Target, a bacterial DUF86 domain-containing protein: MRISNGVNKDFVKMKISLIGEEMERLKEFSGFSFQEIVTNFIRQATVERLLERIINRAIDINQHLIGELLPEEMQSPKSYKETFLKLAELGVYPKEFAESIAKSAGTRNVLVHDYNNVDYSKIYSSVSDCLKDYHQYCDYILLFISEKIPK

Starting nanobody, numbered sequentially along the chain: QVQLVESGGGLVQAGGSLRLSCAASGSTSSIRIMGWYRQAPGKQRELVAAITGNGNTNYADSVKGRFTISRGNAKNTVYLQMNSLSVEDTAVYYCAALALLADPVTGTLYVEQYWGQGTQVTVSS

Structure prediction before any mutation:
């Protein structure tokens, strides 16, 4: 009943499938840079909603894994960004990937508030770069829980 | 919709090496993870090694440094190179795949796991 038995694999797989559906919809925008998206009201609204859904579902996975696996003596994450970083400490993916994907929580906030204050070259240059990161995230999550999937 | 065919099992002396192969067919573009599990007599099936399409791997602690999982050039085949074998590695080895599939009627995505028939590896002392 300890760390590995506490992870709800069906919950994680369901969230992964939902992320997959939103990524398929986001693919329609893969030819645009974030700059091209934020200057078009309809593109911006659509992409923001899809990204928000993808990122929130990933955060749900992060929080579930942290809640089941984080040792009691370790400090809980204080922000959604920190949930992505904490997964590297739990061995889900390498630190370098954690630092890259954690910027996604900041990307969501920027799209909601003001695109003119963001250097998109530091976060993502296009929708396809976001898709690559979340495709990789999903693979790391599935790889991590592979030993815990029922026969 | 995915079929897995293993090969390469057999009898080997302790300290020896063996290479398992697994070929996938069917809806192979939907496969996200391929890997190997094993089941020794009287024990539960356990992960041995798994690999993503981008080459990221996960190994059981008991095989780290001795076993290597890799993908073939066509990406529909995975290999398990097993070195420094001991009697504790004796088991039936199963190829497995995790796929993200679409329901053909609704289009809803779901995760499905597929298994091969298994191949016996026996390590003699």
């Amino acid at each position: 009943m300890r760390i590995s038995n506490g992870v709800n694999k069906d919950f994680v797989k369901m969230k992964i499938s939902l992320i997959g559906e939103e990524m398929e919809r986001l693919k329609e925008f893969s030819g645009f840079s974030f700059q091209e998206i934020v200057t078009n009201f309809i593109r911006q609204a659509t992409v923001e909603r899809l990204l928000e859904r993808i990122i929130n579902r990933a955060i749900d996975i992060n929080q579930h894994l942290i809640g089941e696996l984080l040792p009691e003596e370790m400090q809980s994450p204080k922000s959604y960004k920190e949930t992505f970083l904490k997964l590297a400490e739990l061995g889900v993916y390498p630190k370098e990937f954690a630092e890259s994907i954690a910027k996604s929580a900041g990307t969501r906030n920027v799209l909601v508030h003001d695109y003119n204050n963001v250097d998109y070259s530091k976060i993502y240059s296009s929708v396809s770069d976001c898709l690559k990161d979340y495709h990789q995230y999903c693979d790391y999550i599935l790889l991590f829980i592979s030993e815990k999937i029922p026969k | 919709q995915v079929q897995l065919v293993e090969s390469g099992g057999g009898l080997v002396q302790a300290g020896g090496s063996l290479r398992l192969s697994c070929a996938a067919s069917g809806s192979t573009s939907s496969i996200r993870i391929m890997g190997w599990y094993r089941q020794a007599p009287g024990k539960q099936r356990e992960l041995v090694a798994a690999i993503t399409g981008n080459g990221n791997t996960n190994y059981a602690d008991s095989v780290k440094g001795r076993f290597t999982i890799s993908r073939g050039n066509a990406k529909n085949t995975v290999y398990l190179q097993m070195n420094s074998l001991s009697v504790e590695d004796t088991a039936v080895y199963y190829c497995a795949a995790l796929a993200l599939l679409a329901d053909p009627v609704t289009g809803t995505l779901y995760v499905e796991q597929y298994w091969g028939q298994g191949t016996q590896v026996t390590v003699s002392s």

All structures and binding outcomes here are computed predictions, and none comes from an experiment.

## Step 1: I33->V

The binder's I33, in CDR1, rests against the target's L142 and L143. How should I33->V rank against the starting design in binding the target?

Prediction: Far above it, and the variant becomes the current lead. V33 touches the same leucines. The smaller hydrophobic side chain may fit more comfortably, though the contacts alone do not explain so large a gain.

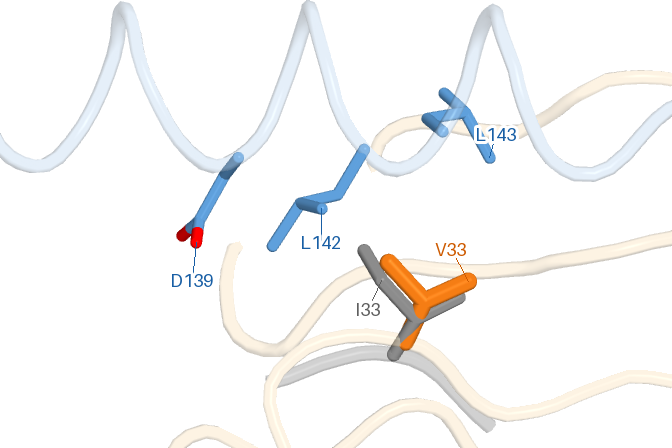
I33->V beside the target's D139, L142 and L143, with the old side chain in gray, the new one in orange and target residues in blue. These views use one predicted model apiece and draw its polar contacts as dashes; the discussion ignores those that don't recur across predictions.

## Step 2: Q113->W

In the starting design, Q113 of the binder's CDR3 lies against the target's I149. Should Q113->W be a priority when choosing which binders to make?

Prediction: No, predicted binding falls sharply, so Q113 stays. The variant cannot be placed on the target with confidence. One possibility is that tryptophan is too bulky for this spot.

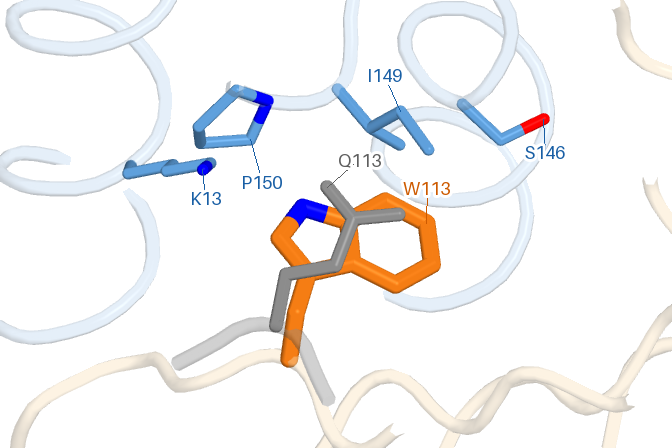
Q113->W with the target's K13, S146, I149 and P150.

## Step 3: T108->N

T108, in the binder's CDR3, only grazes the target's E21. Would T108->N make a stronger or a weaker candidate?

Prediction: Much weaker, it seems, and the edit is dropped. N108 grazes E21 just as threonine does, so the contacts leave this loss unexplained.

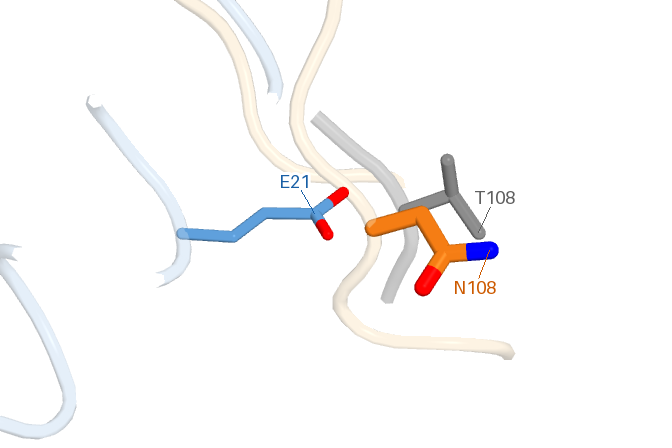
T108->N with the target's E21.

## Step 4: L109->H

The binder's L109, also in CDR3, sits against the target's G20 and E21, and its backbone hydrogen-bonds to E21. Would the L109->H variant bind less well than the current lead?

Prediction: No, it is expected to bind better, and H109 is carried forward. Histidine keeps those contacts, reaches the target's S17 and hydrogen-bonds to the backbone of G20. Its ring probably suits this polar stretch of helix because it can both pack and donate a hydrogen bond. Elsewhere, the binder's R32 and L100 gain packing against the target's D139 and I16 respectively, while the binder's N56 loses a hydrogen bond to the target's Q136.

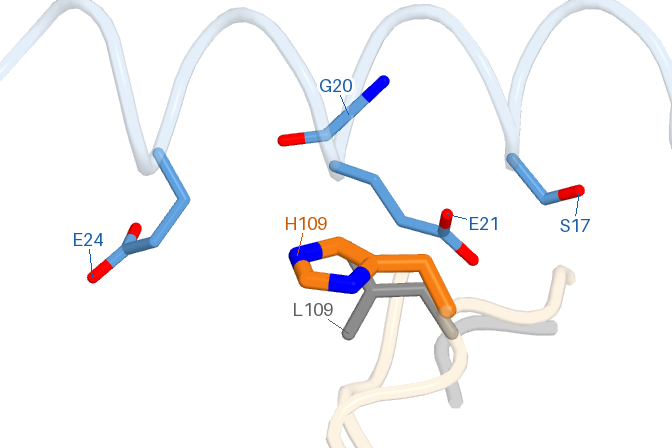
L109->H with the target's S17, G20, E21 and E24.

## Step 5: H109->V

The binder's H109 now covers the target's S17, G20 and E21, with hydrogen bonds to G20 and E21. Is the H109->V variant a weaker or stronger partner for the target?

Prediction: Weaker, it appears, so H109 stays. Valine still touches G20 and E21, and its backbone bonds to S17 and E21, but the bond to G20 is gone. S17 also gains a backbone bond from the binder's V111 and loses contact with the binder's L100. The new backbone bonds apparently cannot make up for a short, nonpolar side chain.

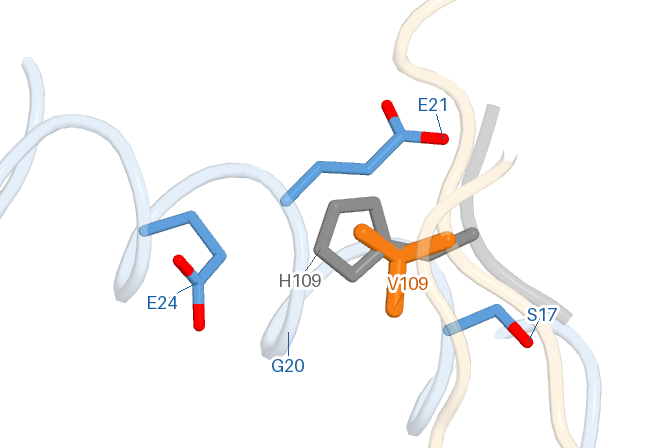
H109->V with the target's S17, G20, E21 and E24.

## Step 6: N58->I

N58, in the binder's CDR2, leans on the target's L143. Is N58->I bad news for binding?

Prediction: Neither good nor bad, and the current lead keeps N58. Isoleucine touches L143 and also the target's E147, but a hydrocarbon side chain probably gains little from meeting a charged glutamate.

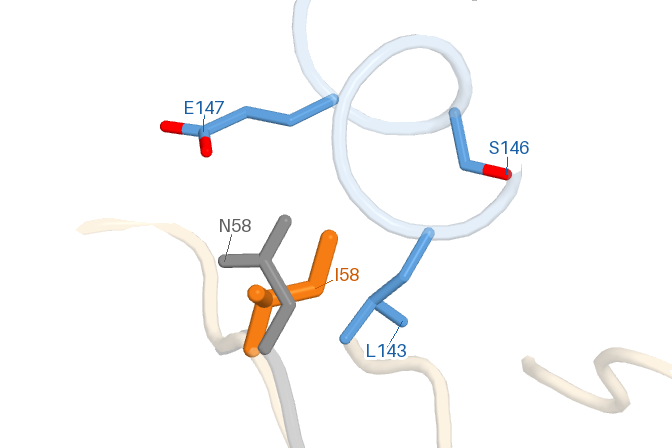
N58->I with the target's L143, S146 and E147.

## Step 7: G107->L

G107, in the binder's CDR3, has only marginal contact with the target's E21. Where should G107->L rank against the current lead?

Prediction: About level, so G107 stays. Leucine hardly reaches E21 either, which suggests that its added bulk finds nothing to pack against. A hydrogen bond appears between the binder's N58 and the target's E147, with no evident benefit.

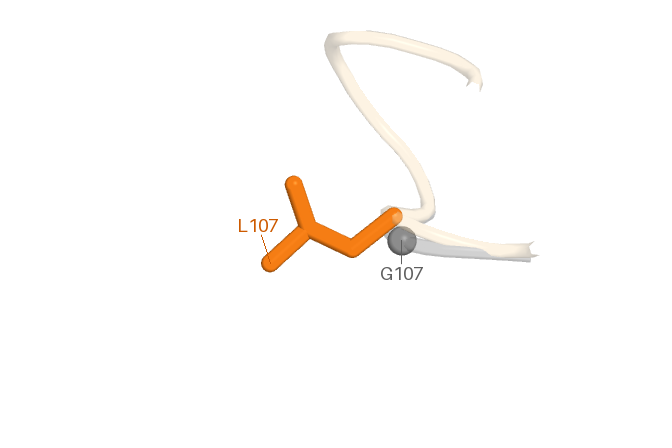
G107->L, with no target residue near enough to be drawn.

## Step 8: H109->S

The binder's H109 lies across the target's S17, G20 and E21 and bonds to the G20 backbone. Does H109->S deserve priority among the binders to make?

Prediction: No, computed binding falls, and the edit is set aside. Serine keeps contact with S17 and E21, including the backbone bond to E21, but loses G20 entirely. As with valine, S17 gains a backbone bond from the binder's V111 and loses the binder's L100. Serine is polar but probably too short to replace the ring.

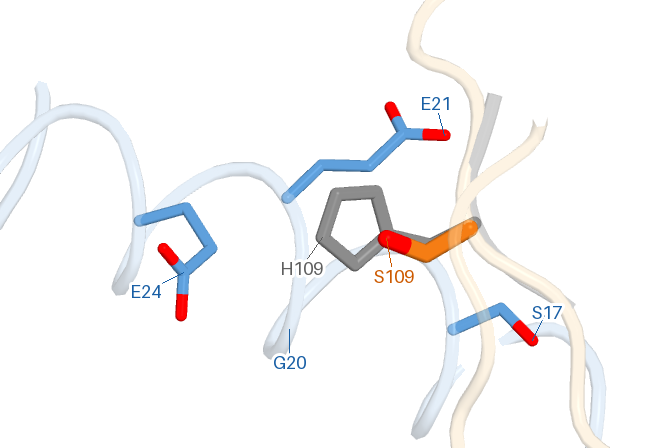
H109->S with the target's S17, G20, E21 and E24.

## Step 9: L98->E

In the current lead, L98 of CDR3 packs against the target's L142. Would L98->E give a stronger or a weaker candidate for binding?

Prediction: Far weaker, it seems, so L98 is kept. No reliable bound arrangement emerges for the variant. A likely cause is the cost of burying a charged carboxylate against a leucine, where it gives up water and gains no partner.

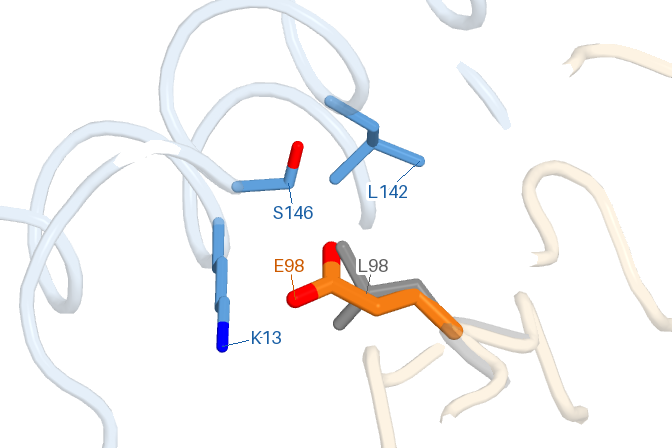
L98->E with the target's K13, L142 and S146.

## Step 10: N58->R

The binder's N58 touches the target's L143. Would the N58->R variant bind less well than the current lead?

Prediction: No, it is modelled to bind better and becomes the current lead. Arginine packs along the target's L143, F144 and E147, forms a salt bridge with E147 and hydrogen-bonds to the backbone of G91. Length and positive charge together probably explain the gain, since isoleucine also reaches E147 without helping. Meanwhile, the binder's R32 gains packing and a hydrogen bond with the target's H135 and loses packing against D139.

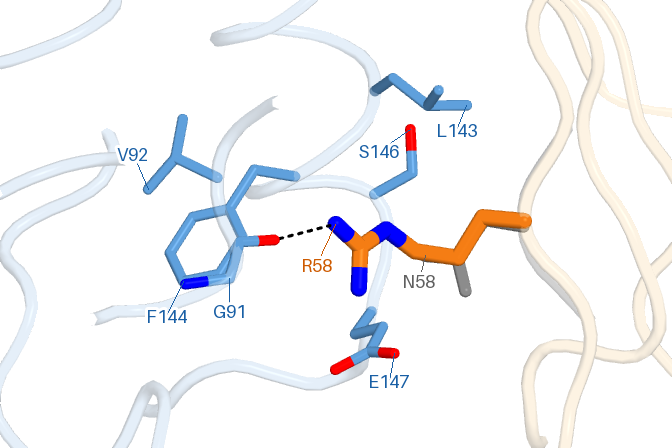
N58->R with the target's G91, V92, L143, F144, S146 and E147.

## Step 11: T108->R

The binder's T108 still just brushes the target's E21. Is the T108->R variant a weaker or stronger partner?

Prediction: Apparently neither, and T108 stays. Arginine also only brushes E21 and forms no salt bridge. An opposite charge nearby seems to offer little unless the side chains actually pair.

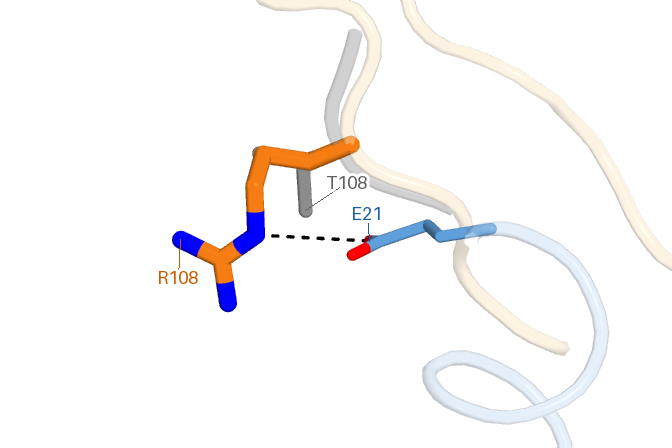
T108->R with the target's E21.

## Step 12: R32->D

R32, in the binder's CDR1, forms a salt bridge with the target's D139, hydrogen-bonds to the side chain and backbone of H135, and packs against H135 and L142. Is R32->D bad news for binding?

Prediction: Yes, very bad news, and R32 is retained. The variant has no trustworthy modelled position on the target. Aspartate is probably too short to make arginine's contacts, and it would bring a negative charge toward D139.

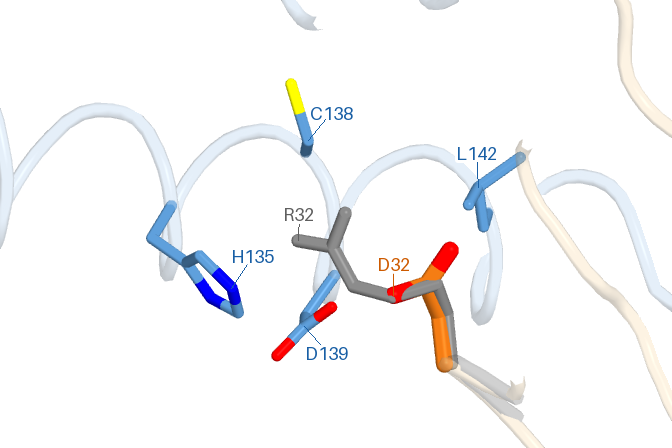
R32->D, laid onto the earlier design's pose, with the target's H135, C138, D139 and L142.

## Step 13: N54->D

N54, in the binder's CDR2, lightly touches the target's Q136 and D139. How should N54->D rank against the current lead?

Prediction: Roughly level, so N54 stays. Aspartate sits near the like-charged D139, and the binder's N56 loses its hydrogen bond to the target's Y140. Neither change seems costly, perhaps because water screens charges at the rim of the interface.

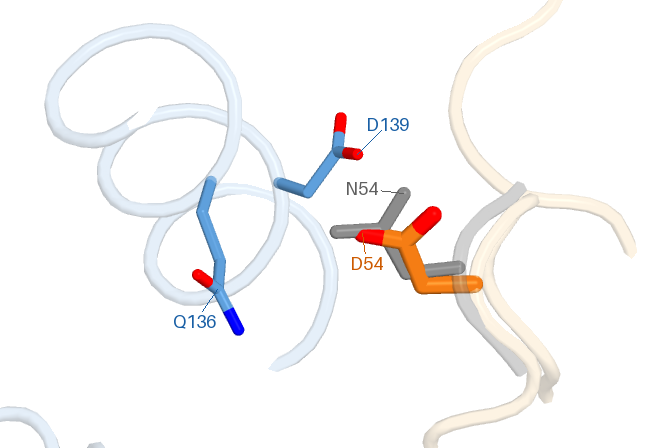
N54->D with the target's Q136 and D139.

## Step 14: L98->H

The binder's L98 makes a hydrophobic contact with the target's L142. Should L98->H be prioritized?

Prediction: No, predicted binding drops, and leucine stays. Histidine still meets L142 and adds packing and a hydrogen bond with the target's S146. The binder's R32 gains packing against the target's D139 but loses its bond to the H135 backbone. Taken with the glutamate variant, this suggests that a nonpolar side chain here is worth more than an added hydrogen bond.

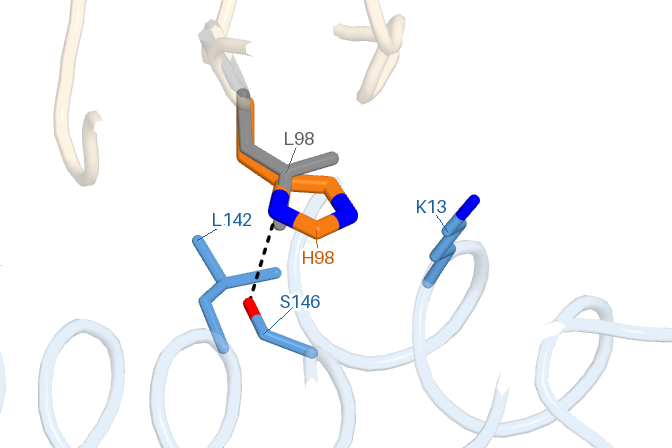
L98->H with the target's K13, L142 and S146.

## Step 15: H109->K

In the current lead, H109 contacts the target's S17, G20 and E21 and keeps its backbone bond to E21, though the bond to G20 no longer appears. Would H109->K make a stronger or a weaker candidate?

Prediction: Neither, as it seems equivalent, and H109 stays. Lysine holds on to G20 and E21, gives up S17 and forms a salt bridge with the target's E24. The gain and the loss plausibly cancel.

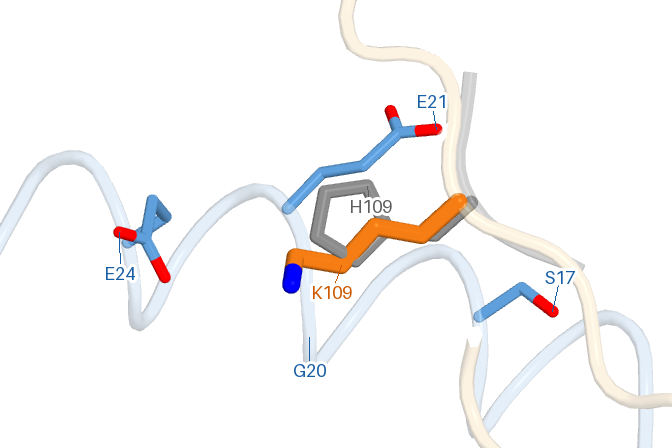
H109->K with the target's S17, G20, E21 and E24.

## Step 16: R32->Y

The binder's R32 engages the target's H135, D139 and L142 through hydrogen bonding, charge and packing. Would the R32->Y variant bind less well than the current lead?

Prediction: Yes, it is expected to bind far less well, and the edit is dropped. No dependable complex is predicted. Tyrosine is large and can hydrogen-bond, but it cannot form the salt bridge with D139, so arginine's charge and flexible reach probably matter more than bulk.

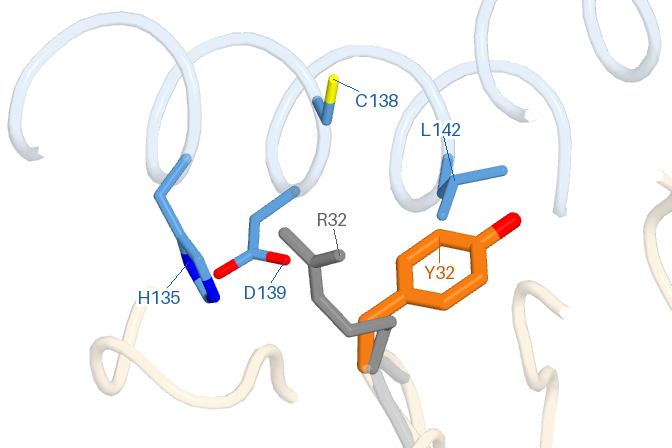
R32->Y, laid onto the earlier design's pose, with the target's H135, C138, D139 and L142.

## Step 17: R58->E

The binder's R58 pairs with the target's E147, bonds to the G91 backbone and lies along L143 and F144. Is the R58->E variant a weaker or stronger partner for the target?

Prediction: Weaker, it appears, so R58 stays. Glutamate keeps only the packing against L143 and puts a negative charge near E147, probably turning attraction into repulsion. The binder's R32 also loses packing and a hydrogen bond with the target's H135.

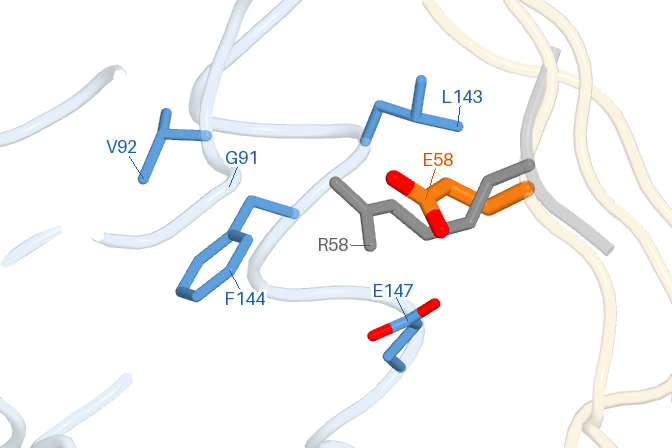
R58->E with the target's G91, V92, L143, F144 and E147.

## What the predictions favor

The best design overall is I33->V/N58->R/L109->H. It is predicted to bind far better than the starting nanobody, and its interface is modelled with confidence.

Its sequence: QVQLVESGGGLVQAGGSLRLSCAASGSTSSIRVMGWYRQAPGKQRELVAAITGNGNTRYADSVKGRFTISRGNAKNTVYLQMNSLSVEDTAVYYCAALALLADPVTGTHYVEQYWGQGTQVTVSS

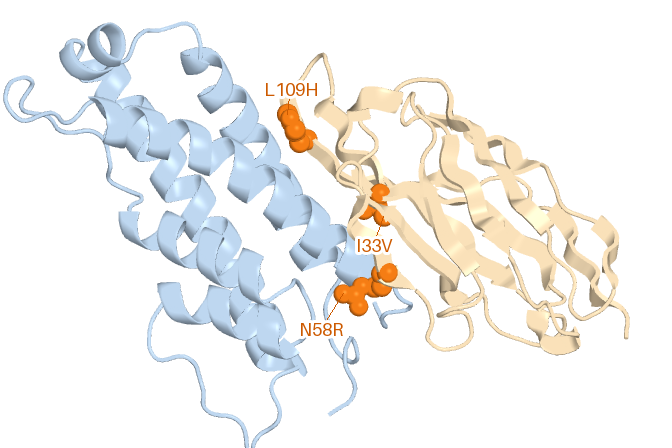
The whole final complex, with the target in pale blue, the binder in pale orange and the side chains that differ from the start as orange spheres.

The predictions favor a binder that covers the target's L142 and L143 with modestly sized hydrophobic side chains. Valine does much better than isoleucine at binder position 33, and leucine does better than histidine or glutamate at 98. On either side of this patch, they favor arginines that pair with the target's acids and also bond to its backbone: R32 with D139 and H135, and R58 with E147 and G91.

Against the target's helix from S17 to E24, binder position 109 does best with a fairly long side chain that can donate hydrogen bonds. Histidine and lysine rank alike, while leucine, valine and serine fall below histidine.

The predictions argue against giving up the binder's R32, putting a polar or charged residue at 98, or placing an acid at 58. They also disfavor tryptophan at 113 and, for reasons the contacts do not reveal, asparagine at 108. The other edits tried at the rim, at binder positions 54, 107 and 108, leave predicted binding about unchanged.